A binder has to persuade a protein surface to give up its water. On the ribonuclease VapC from Rhodospirillales, the site in question mixes leucines and phenylalanines with arginines and aspartates, so the chemical problem was to cover oily side chains while accommodating the charges beside them. All structures and effects here came from computational prediction, and real binding may differ.

The target sequence was: MIFLLDTNILSELVRPRPSSAVLAWLGARGDDCFRISVVTLAELRYGIDRLGESERRLSLDRWYRQDVLAAFAGRIMEIDLPVLVEARHIIDRLKLAGLTVSYADLLIAATARRHGLVLATRNVRDFEATGVTLANPWQGTADTPP

The starting design, a 78-residue minibinder, was: NSFLYMVRFQNVVLGNEDKSPEEILEMMKEFTDENGYGDEFSEFLEQFYEELFPDGELTMDVLYEIVDRFREYLREIQ

Predicted starting complex, target first:
């Protein structure tokens, strides 16, 4: 089973005291089980860029450049034409349900659907109408399916 | 990939907060030994002893600091 990690999982890992449930969920799996989107990389980069200068900003910049980019080398999901087409289909599904999502969430969901990935996120409710298979590491559902 | 090792290392602390700080530190030493970083961890603790233990007391806050500083230490020697 291959998981697409949402931005909120990476953001959790840099908190002073990350959720032990999230750490256990990640730690129970092999390195080859995880993917991230370029959208997540952009959100993390922007979140760091907008901080005022501080030791925390410097620490996050090192984490981003040296830990995140290194760990996911070869496992970063790009936005290509098939993903953009899938995003259009998701918009149609959401309209029928009377829902919207952010542009970032739309592209993350489209990436997960296009590549048959399980989206790992805290925000399961925001994605339910997208048709993406979901996992929530905070709920201790580490191996939801077989 | 050191990413998952650091995730698991941090969870030695956060997954065992019901234990004493001394027990957790021993578990951290065992973890680093088992994963090939035992010498690095021992050297790190020696170098930063006074910064990590300014009052000579091992607390949970000291353990959280150890995780963050060891992550940085490994980045610098690699």
């Amino acid at each position: 089973m291959i998981f697409l990690l949402d931005t909120n999982i990476l953001s959790e890992l840099v908190r002073p005291r990350p959720s032990s449930a999230v750490l256990a969920w990640l730690g129970a799996r092999g390195d080859d089980c995880f993917r991230i989107s370029v959208v997540t990389l952009a959100e993390l980069r922007y979140g760091i860029d907008r901080l005022g200068e501080s030791e925390r900003r410097l620490s996050l910049d090192r984490w981003y450049r040296q830990d995140v980019l290194a760990a996911f080398a070869g496992r970063i999901m790009e936005i290509d034409l098939p993903v953009l087409v899938e995003a259009r289909h998701i918009i149609d599904r959401l309209k029928l349900a009377g829902l919207t999502v952010s542009y970032a969430d739309l592209l993350i969901a489209a990436t997960a659907r296009r590549h048959g990935l399980v989206l790992a996120t805290r925000n399961v409710r925001d994605f339910e109408a997208t048709g993406v298979t979901l996992a929530n590491p905070w709920q201790g559902t580490a191996d939801t399916p077989p | 990939n050191s990413f998952l090792y650091m995730v698991r290392f941090q969870n030695v602390v956060l997954g065992n907060e019901d234990k004493s700080p001394e027990e957790i530190l021993e578990m951290m030493k065992e973890f680093t030994d088992e994963n090939g970083y035992g010498d690095e961890f021992s050297e790190f603790l020696e170098q930063f002893y006074e910064e990590l233990f300014p009052d000579g007391e091992l607390t949970m806050d000291v353990l959280y600091e150890i995780v963050d500083r060891f992550r940085e230490y490994l980045r610098e020697i690699q």

The binder met the target mainly through its first and fourth helices. Each variant made one change to the working design, meaning the best design up to that point.

## Arginine 75 to methionine

The binder's Arg75, on the fourth helix, formed a salt bridge with the target's Asp67, touched Gln66 and lay near the like charge of Arg62. R75M was expected to lower affinity sharply, and the change was dropped. No reliable binding arrangement emerged. Methionine is long but neutral, so losing the salt bridge probably outweighed any relief from repulsion.

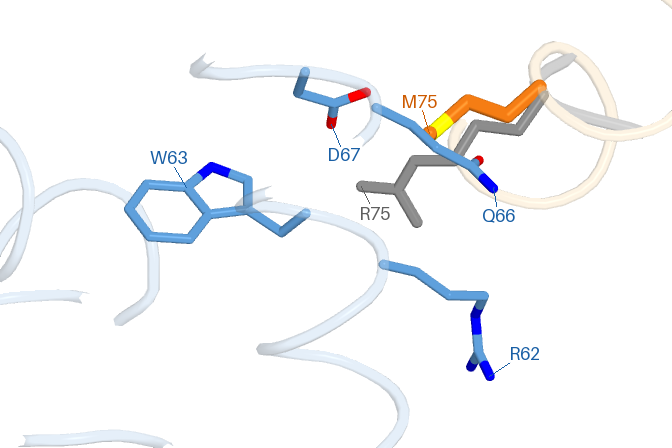
R75M, with the variant laid onto the earlier design's pose, shows the old side chain in gray, the new in orange, and target Arg62, Trp63, Gln66 and Asp67 in blue. Only one of the repeated predictions is pictured each time, with dashes for its possible hydrogen bonds; some don't hold up in repeat predictions, and the text doesn't count them.

## Asparagine 11 to tyrosine

Let's talk about N11Y, on the binder's first helix, where Asn11 hydrogen-bonded to the target's Ser20 and touched Leu23. It was predicted to help binding, and this variant became the working design. Tyrosine gave up the hydrogen bond but lay against Ser20, Leu23 and Ala24, perhaps gaining by covering more of that target helix.

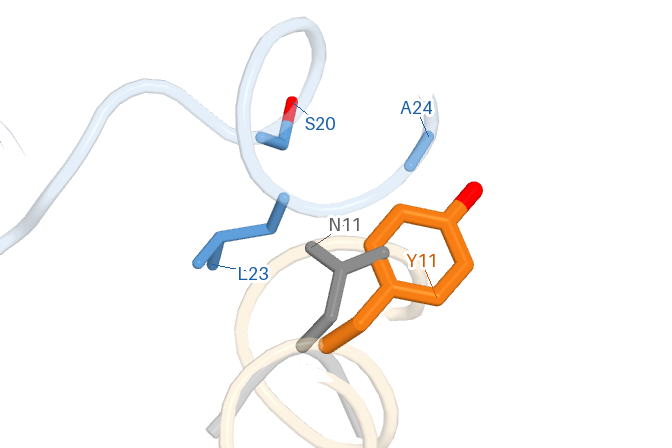
N11Y is shown with target Ser20, Leu23 and Ala24.

## Leucine 14 to phenylalanine

One turn along, the binder's Leu14 rested against the target's Arg17, Pro18 and Leu23. With the working design as the baseline, L14F raised predicted affinity and was carried forward alongside N11Y. Phenylalanine kept the same partners, and its flat ring may have fitted the proline and arginine better. Elsewhere, the binder's Gln10 gained a hydrogen bond to the backbone of target Leu13, while its Asn1 left target Asp31.

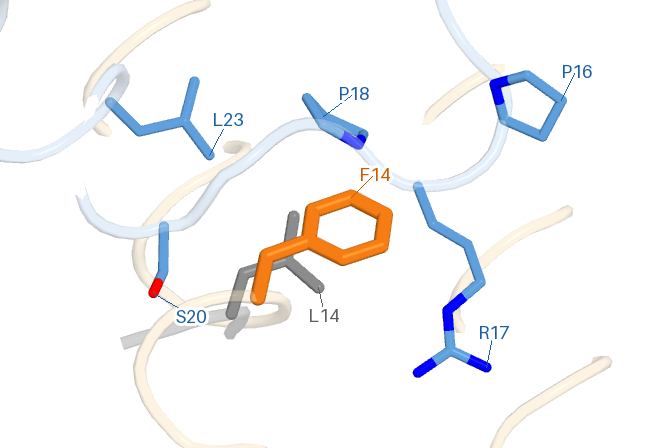
L14F is shown with target Pro16, Arg17, Pro18, Ser20 and Leu23.

## Tyrosine 64 to phenylalanine

Y64F removed the hydroxyl from the binder's Tyr64, a fourth-helix residue that both touched and hydrogen-bonded to the target's Arg17. The change was expected to leave affinity about the same, and tyrosine stayed. The ring still met Arg17, suggesting that the hydrogen bond added little.

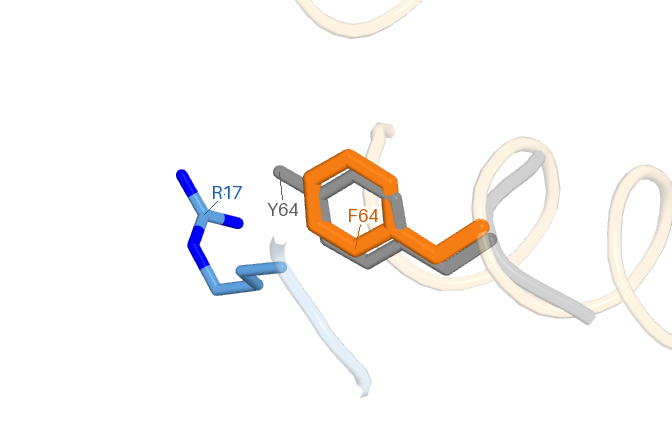
Y64F is shown with target Arg17.

## Arginine 8 to aspartate

Now consider R8D. On the first helix, the binder's Arg8 touched the target's Gly27 and hydrogen-bonded to the backbone of Gly27 and Arg29. The change was predicted to hurt binding badly and was discarded. The model could not place this variant with confidence. Arginine can donate hydrogen bonds to backbone carbonyl oxygens, which a short, negative aspartate would more likely repel.

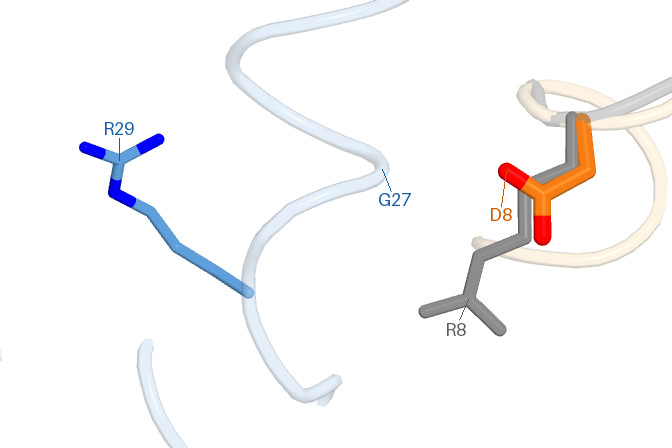
R8D is shown with target Gly27 and Arg29.

## Glutamate 72 to aspartate

The binder's Glu72, on the fourth helix, lay against the target's Arg62 in a salt bridge. Relative to the working design, E72D held predicted affinity near baseline and was not adopted. The shorter acid only grazed Arg62, so this bridge apparently contributed little.

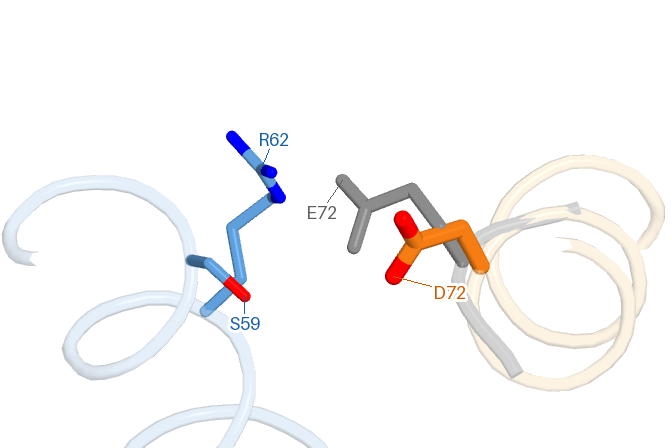
E72D is shown with target Ser59 and Arg62.

## Valine 7 to tyrosine

The binder's Val7, in the first helix, nestled among the target's Leu13, Leu23 and Leu26. V7Y was expected to reduce affinity greatly, so valine remained. The prediction gave no trustworthy complex. A likely explanation was that the leucines left too little room for a large ring.

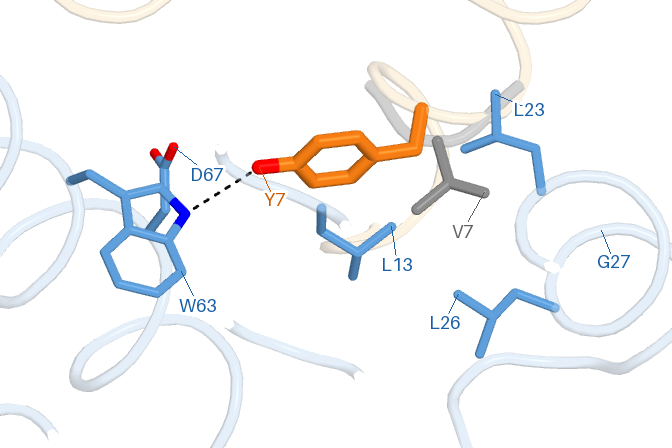
V7Y is shown with target Leu13, Leu23, Leu26, Gly27, Trp63 and Asp67.

## Tyrosine 11 to glutamate

Let's turn to Y11E, which replaced the binder's ring over target Ser20, Leu23 and Ala24 with an acid. It hurt predicted binding and was set aside. Glutamate kept Leu23 and Ala24 but lost Ser20, although the binder's Glu72 gained a hydrogen bond to target Ser59. A charged side chain may have made a poorer cover for this largely nonpolar patch.

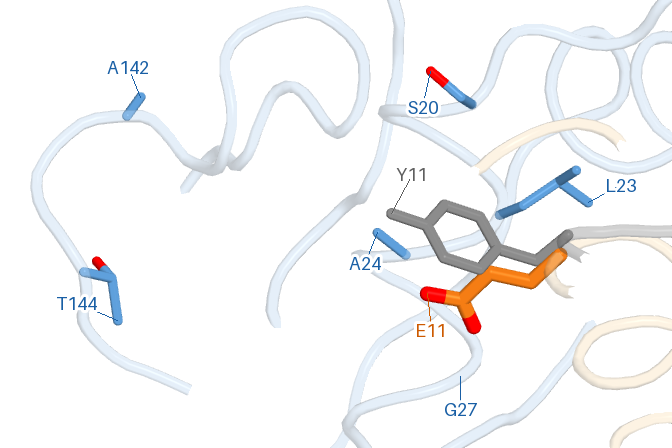
Y11E is shown with target Ser20, Leu23, Ala24, Gly27, Ala142 and Thr144.

## Tyrosine 11 to methionine

Y11M offered the same target residues, Ser20, Leu23 and Ala24, a flexible nonpolar side chain in place of the binder's tyrosine. Against the working design, it lowered computed affinity steeply and was not kept. Methionine also reached only Leu23 and Ala24, and the binder's Arg8 no longer lay against target Gly27. Oiliness alone seemed insufficient, though the contacts did not clearly explain why methionine fared worse than glutamate.

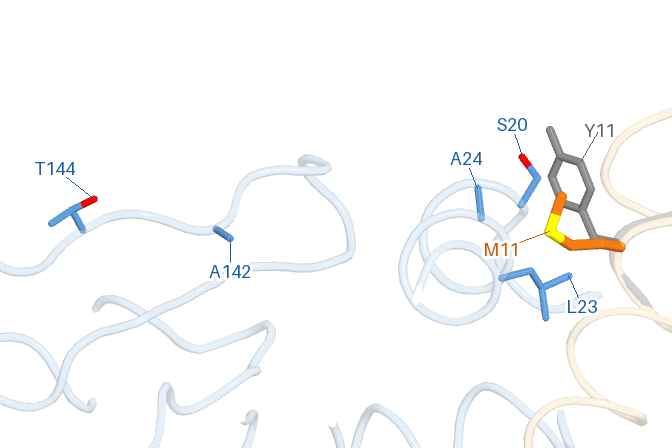
Y11M is shown with target Ser20, Leu23, Ala24, Ala142 and Thr144.

## Phenylalanine 3 to glutamine

Near the start of the first helix, the binder's Phe3 sat in a hydrophobic cluster formed by the target's Leu10, Leu13, Phe34, Ala71 and Phe72. F3Q was expected to weaken binding severely, and phenylalanine stayed. The variant found no convincing position on the target. A polar amide presumably paid to shed its water without replacing the ring's nonpolar contacts.

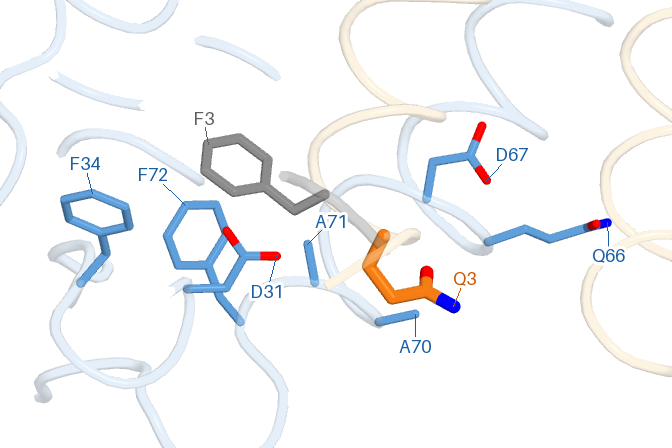
F3Q is shown with target Asp31, Phe34, Gln66, Asp67, Ala70, Ala71 and Phe72.

## Phenylalanine 3 to methionine

Let's look at F3M, which put a nonpolar chain where the binder's ring met that same target cluster. It was predicted to hurt binding and was dropped. Methionine retained only Ala71 and Phe72, and new contacts from the binder's Asn1 to target Asp31 and Ala71 did not compensate. The cluster seemed to need the ring's bulk and shape.

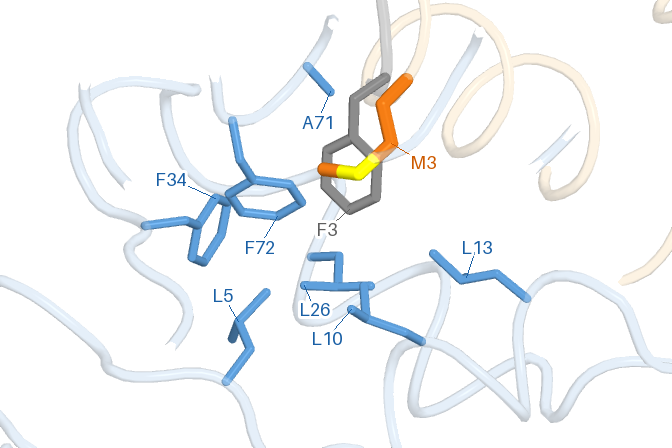
F3M is shown with target Leu5, Leu10, Leu13, Leu26, Phe34, Ala71 and Phe72.

## Glutamine 10 to phenylalanine

The binder's Gln10, on the first helix, hydrogen-bonded to the backbone of target Leu13 and touched Leu23. Compared with the working design, Q10F lowered predicted affinity by a wide margin, so glutamine remained. The ring met target Ser59 and Trp63 instead. The binder's Arg71 gained a salt bridge to target Asp67, but its Tyr11 left Ser20 and its Arg75 left Gln66. Together, these shifts suggested that a bulky ring, unable to make the hydrogen bond, had displaced the binder.

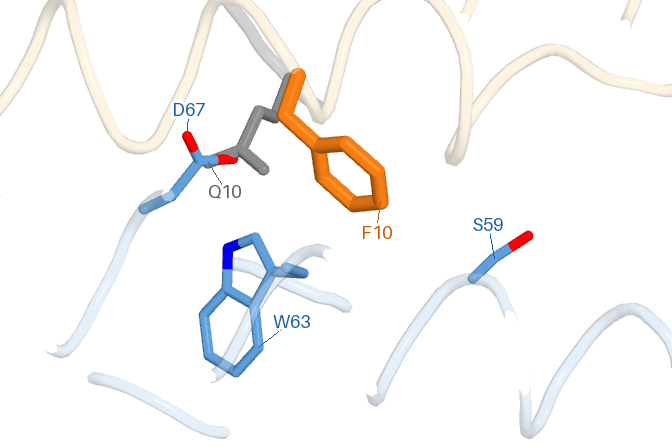
Q10F is shown with target Ser59, Trp63 and Asp67, with the old binder laid onto the new pose.

## Arginine 8 to tyrosine

R8Y put an aromatic ring where the binder's Arg8 reached the backbone of target Gly27 and Arg29. It was expected to cut affinity drastically and was discarded. No dependable complex was modelled. Tyrosine can donate a hydrogen bond, but, like aspartate, it probably could not reproduce arginine's flexible reach and positively charged tip.

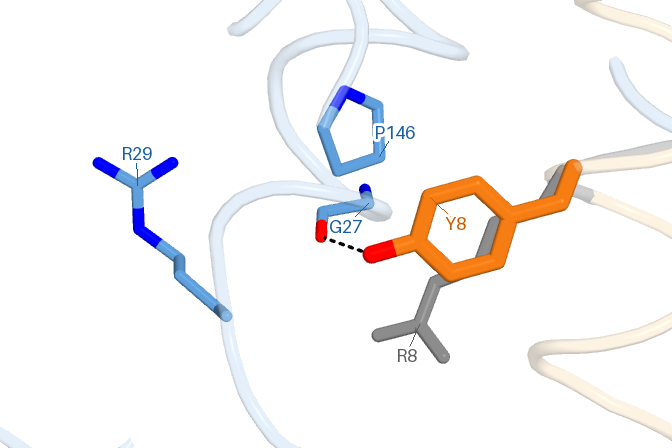
R8Y is shown with target Gly27, Arg29 and Pro146.

## Glutamate 17 to aspartate

Consider E17D, in the loop after the binder's first helix, where Glu17 formed a salt bridge with the target's Arg17. It made essentially no difference to predicted binding, and glutamate was retained. Aspartate had no consistent contact with the target, so this bridge also looked dispensable, perhaps because water competes well for charges on a loop.

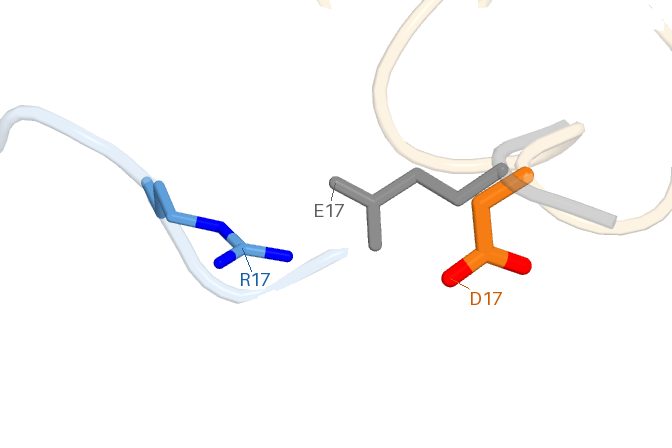
E17D is shown with target Arg17.

## Valine 7 to leucine

V7L added just one carbon to the binder's Val7, amid the target's Leu13, Leu23 and Leu26. With the working design as the baseline, it lowered predicted affinity dramatically and was not adopted. The binder's placement became uncertain. Since leucine kept valine's oily character, this result and the tyrosine one both pointed to limited space.

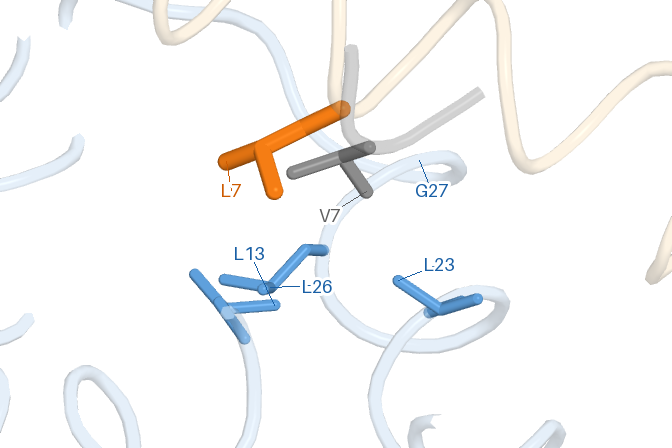
V7L is shown with target Leu13, Leu23, Leu26 and Gly27.

## Phenylalanine 3 to valine

F3V shrank the binder's Phe3, which had touched target Leu10, Leu13, Phe34, Ala71 and Phe72. The change was expected to lower affinity, and the ring stayed. Valine met only Asp67 and Ala71, apparently too short to reach into the cluster. Like methionine, it cost less than glutamine, consistent with a preference for nonpolar chemistry here.

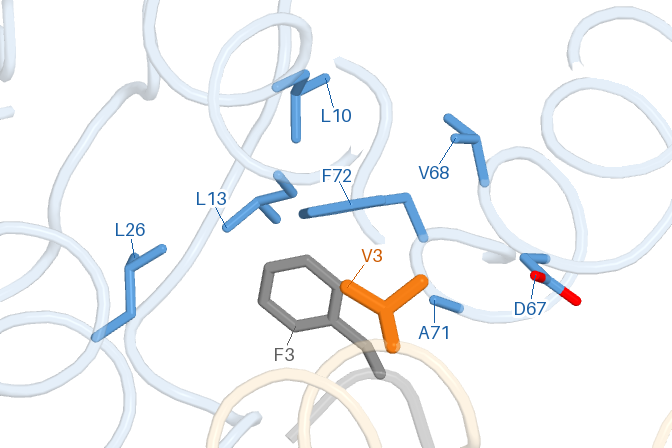
F3V is shown with target Leu10, Leu13, Leu26, Asp67, Val68, Ala71 and Phe72.

## Leucine 4 to tyrosine

Let's talk about L4Y, on the first helix, where the binder's Leu4 lay against the target's Gly30, Asp31 and Phe34. It was predicted to hurt binding heavily and was dropped. Tyrosine traded those partners for Leu26, and the binder's Arg8 stopped resting against target Gly27. Although the binder's Arg71 gained a salt bridge with target Asp67, the ring seemed too large for leucine's place.

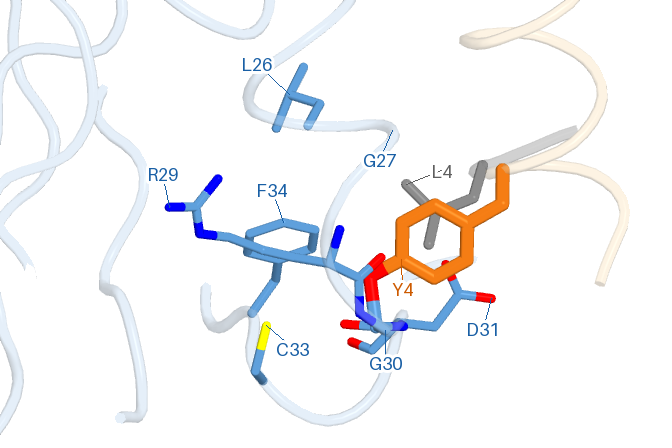
L4Y is shown with target Leu26, Gly27, Arg29, Gly30, Asp31, Cys33 and Phe34.

## Tyrosine 11 to phenylalanine

Y11F removed only the hydroxyl from the binder's ring over target Ser20, Leu23 and Ala24. Against the working design, it lowered predicted affinity sharply, so tyrosine stayed. The model settled on no reliable arrangement. Ring coverage alone therefore could not account for tyrosine's advantage. The hydroxyl appeared to matter, but it had made no identified hydrogen bond to the target, and the contacts left this unexplained.

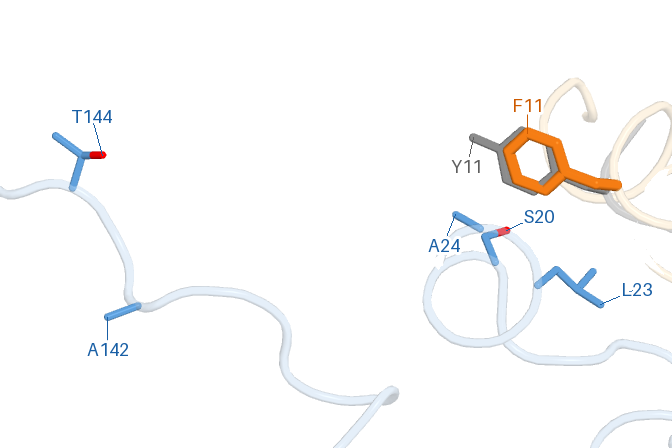
Y11F is shown with target Ser20, Leu23, Ala24, Ala142 and Thr144.

## What the target wants

The best design carried N11Y/L14F. It was predicted to bind far better than the starting design, with a confidently modelled interface.

Its sequence was: NSFLYMVRFQYVVFGNEDKSPEEILEMMKEFTDENGYGDEFSEFLEQFYEELFPDGELTMDVLYEIVDRFREYLREIQ

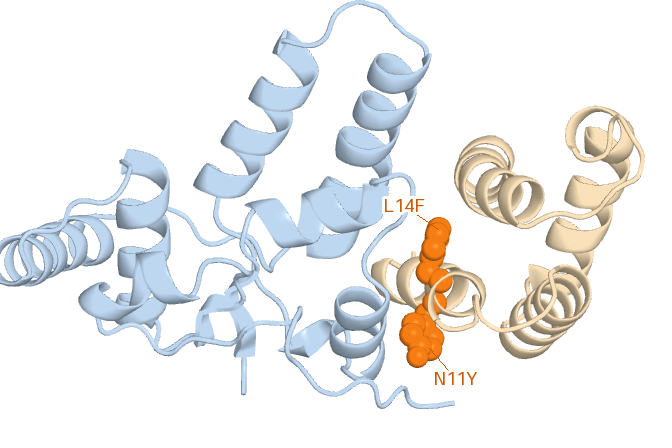
The final complex shows the target in pale blue, the binder in pale orange, and the side chains changed by N11Y/L14F as orange spheres.

The predictions favored an interface carried mainly by the binder's first helix, with each side chain sized to its place. Position 3 wanted a large nonpolar ring in the target's hydrophobic cluster, position 4 leucine rather than tyrosine, and position 7 a compact valine among the target's leucines. Position 11 did best with tyrosine specifically, and position 14 with phenylalanine beside target Arg17 and Pro18.

Among the binder's polar residues, the predictions favored Arg8 and Gln10, which hydrogen-bonded to the target's backbone, and Arg75, which paired with target Asp67. The salt bridges from binder Glu17 and Glu72 and the hydroxyl of Tyr64 each seemed individually dispensable. The changes to avoid were extra bulk at binder positions 4, 7 and 10, smaller or polar side chains at 3, replacing the tyrosine at 11, and giving up the arginine at 8 or 75.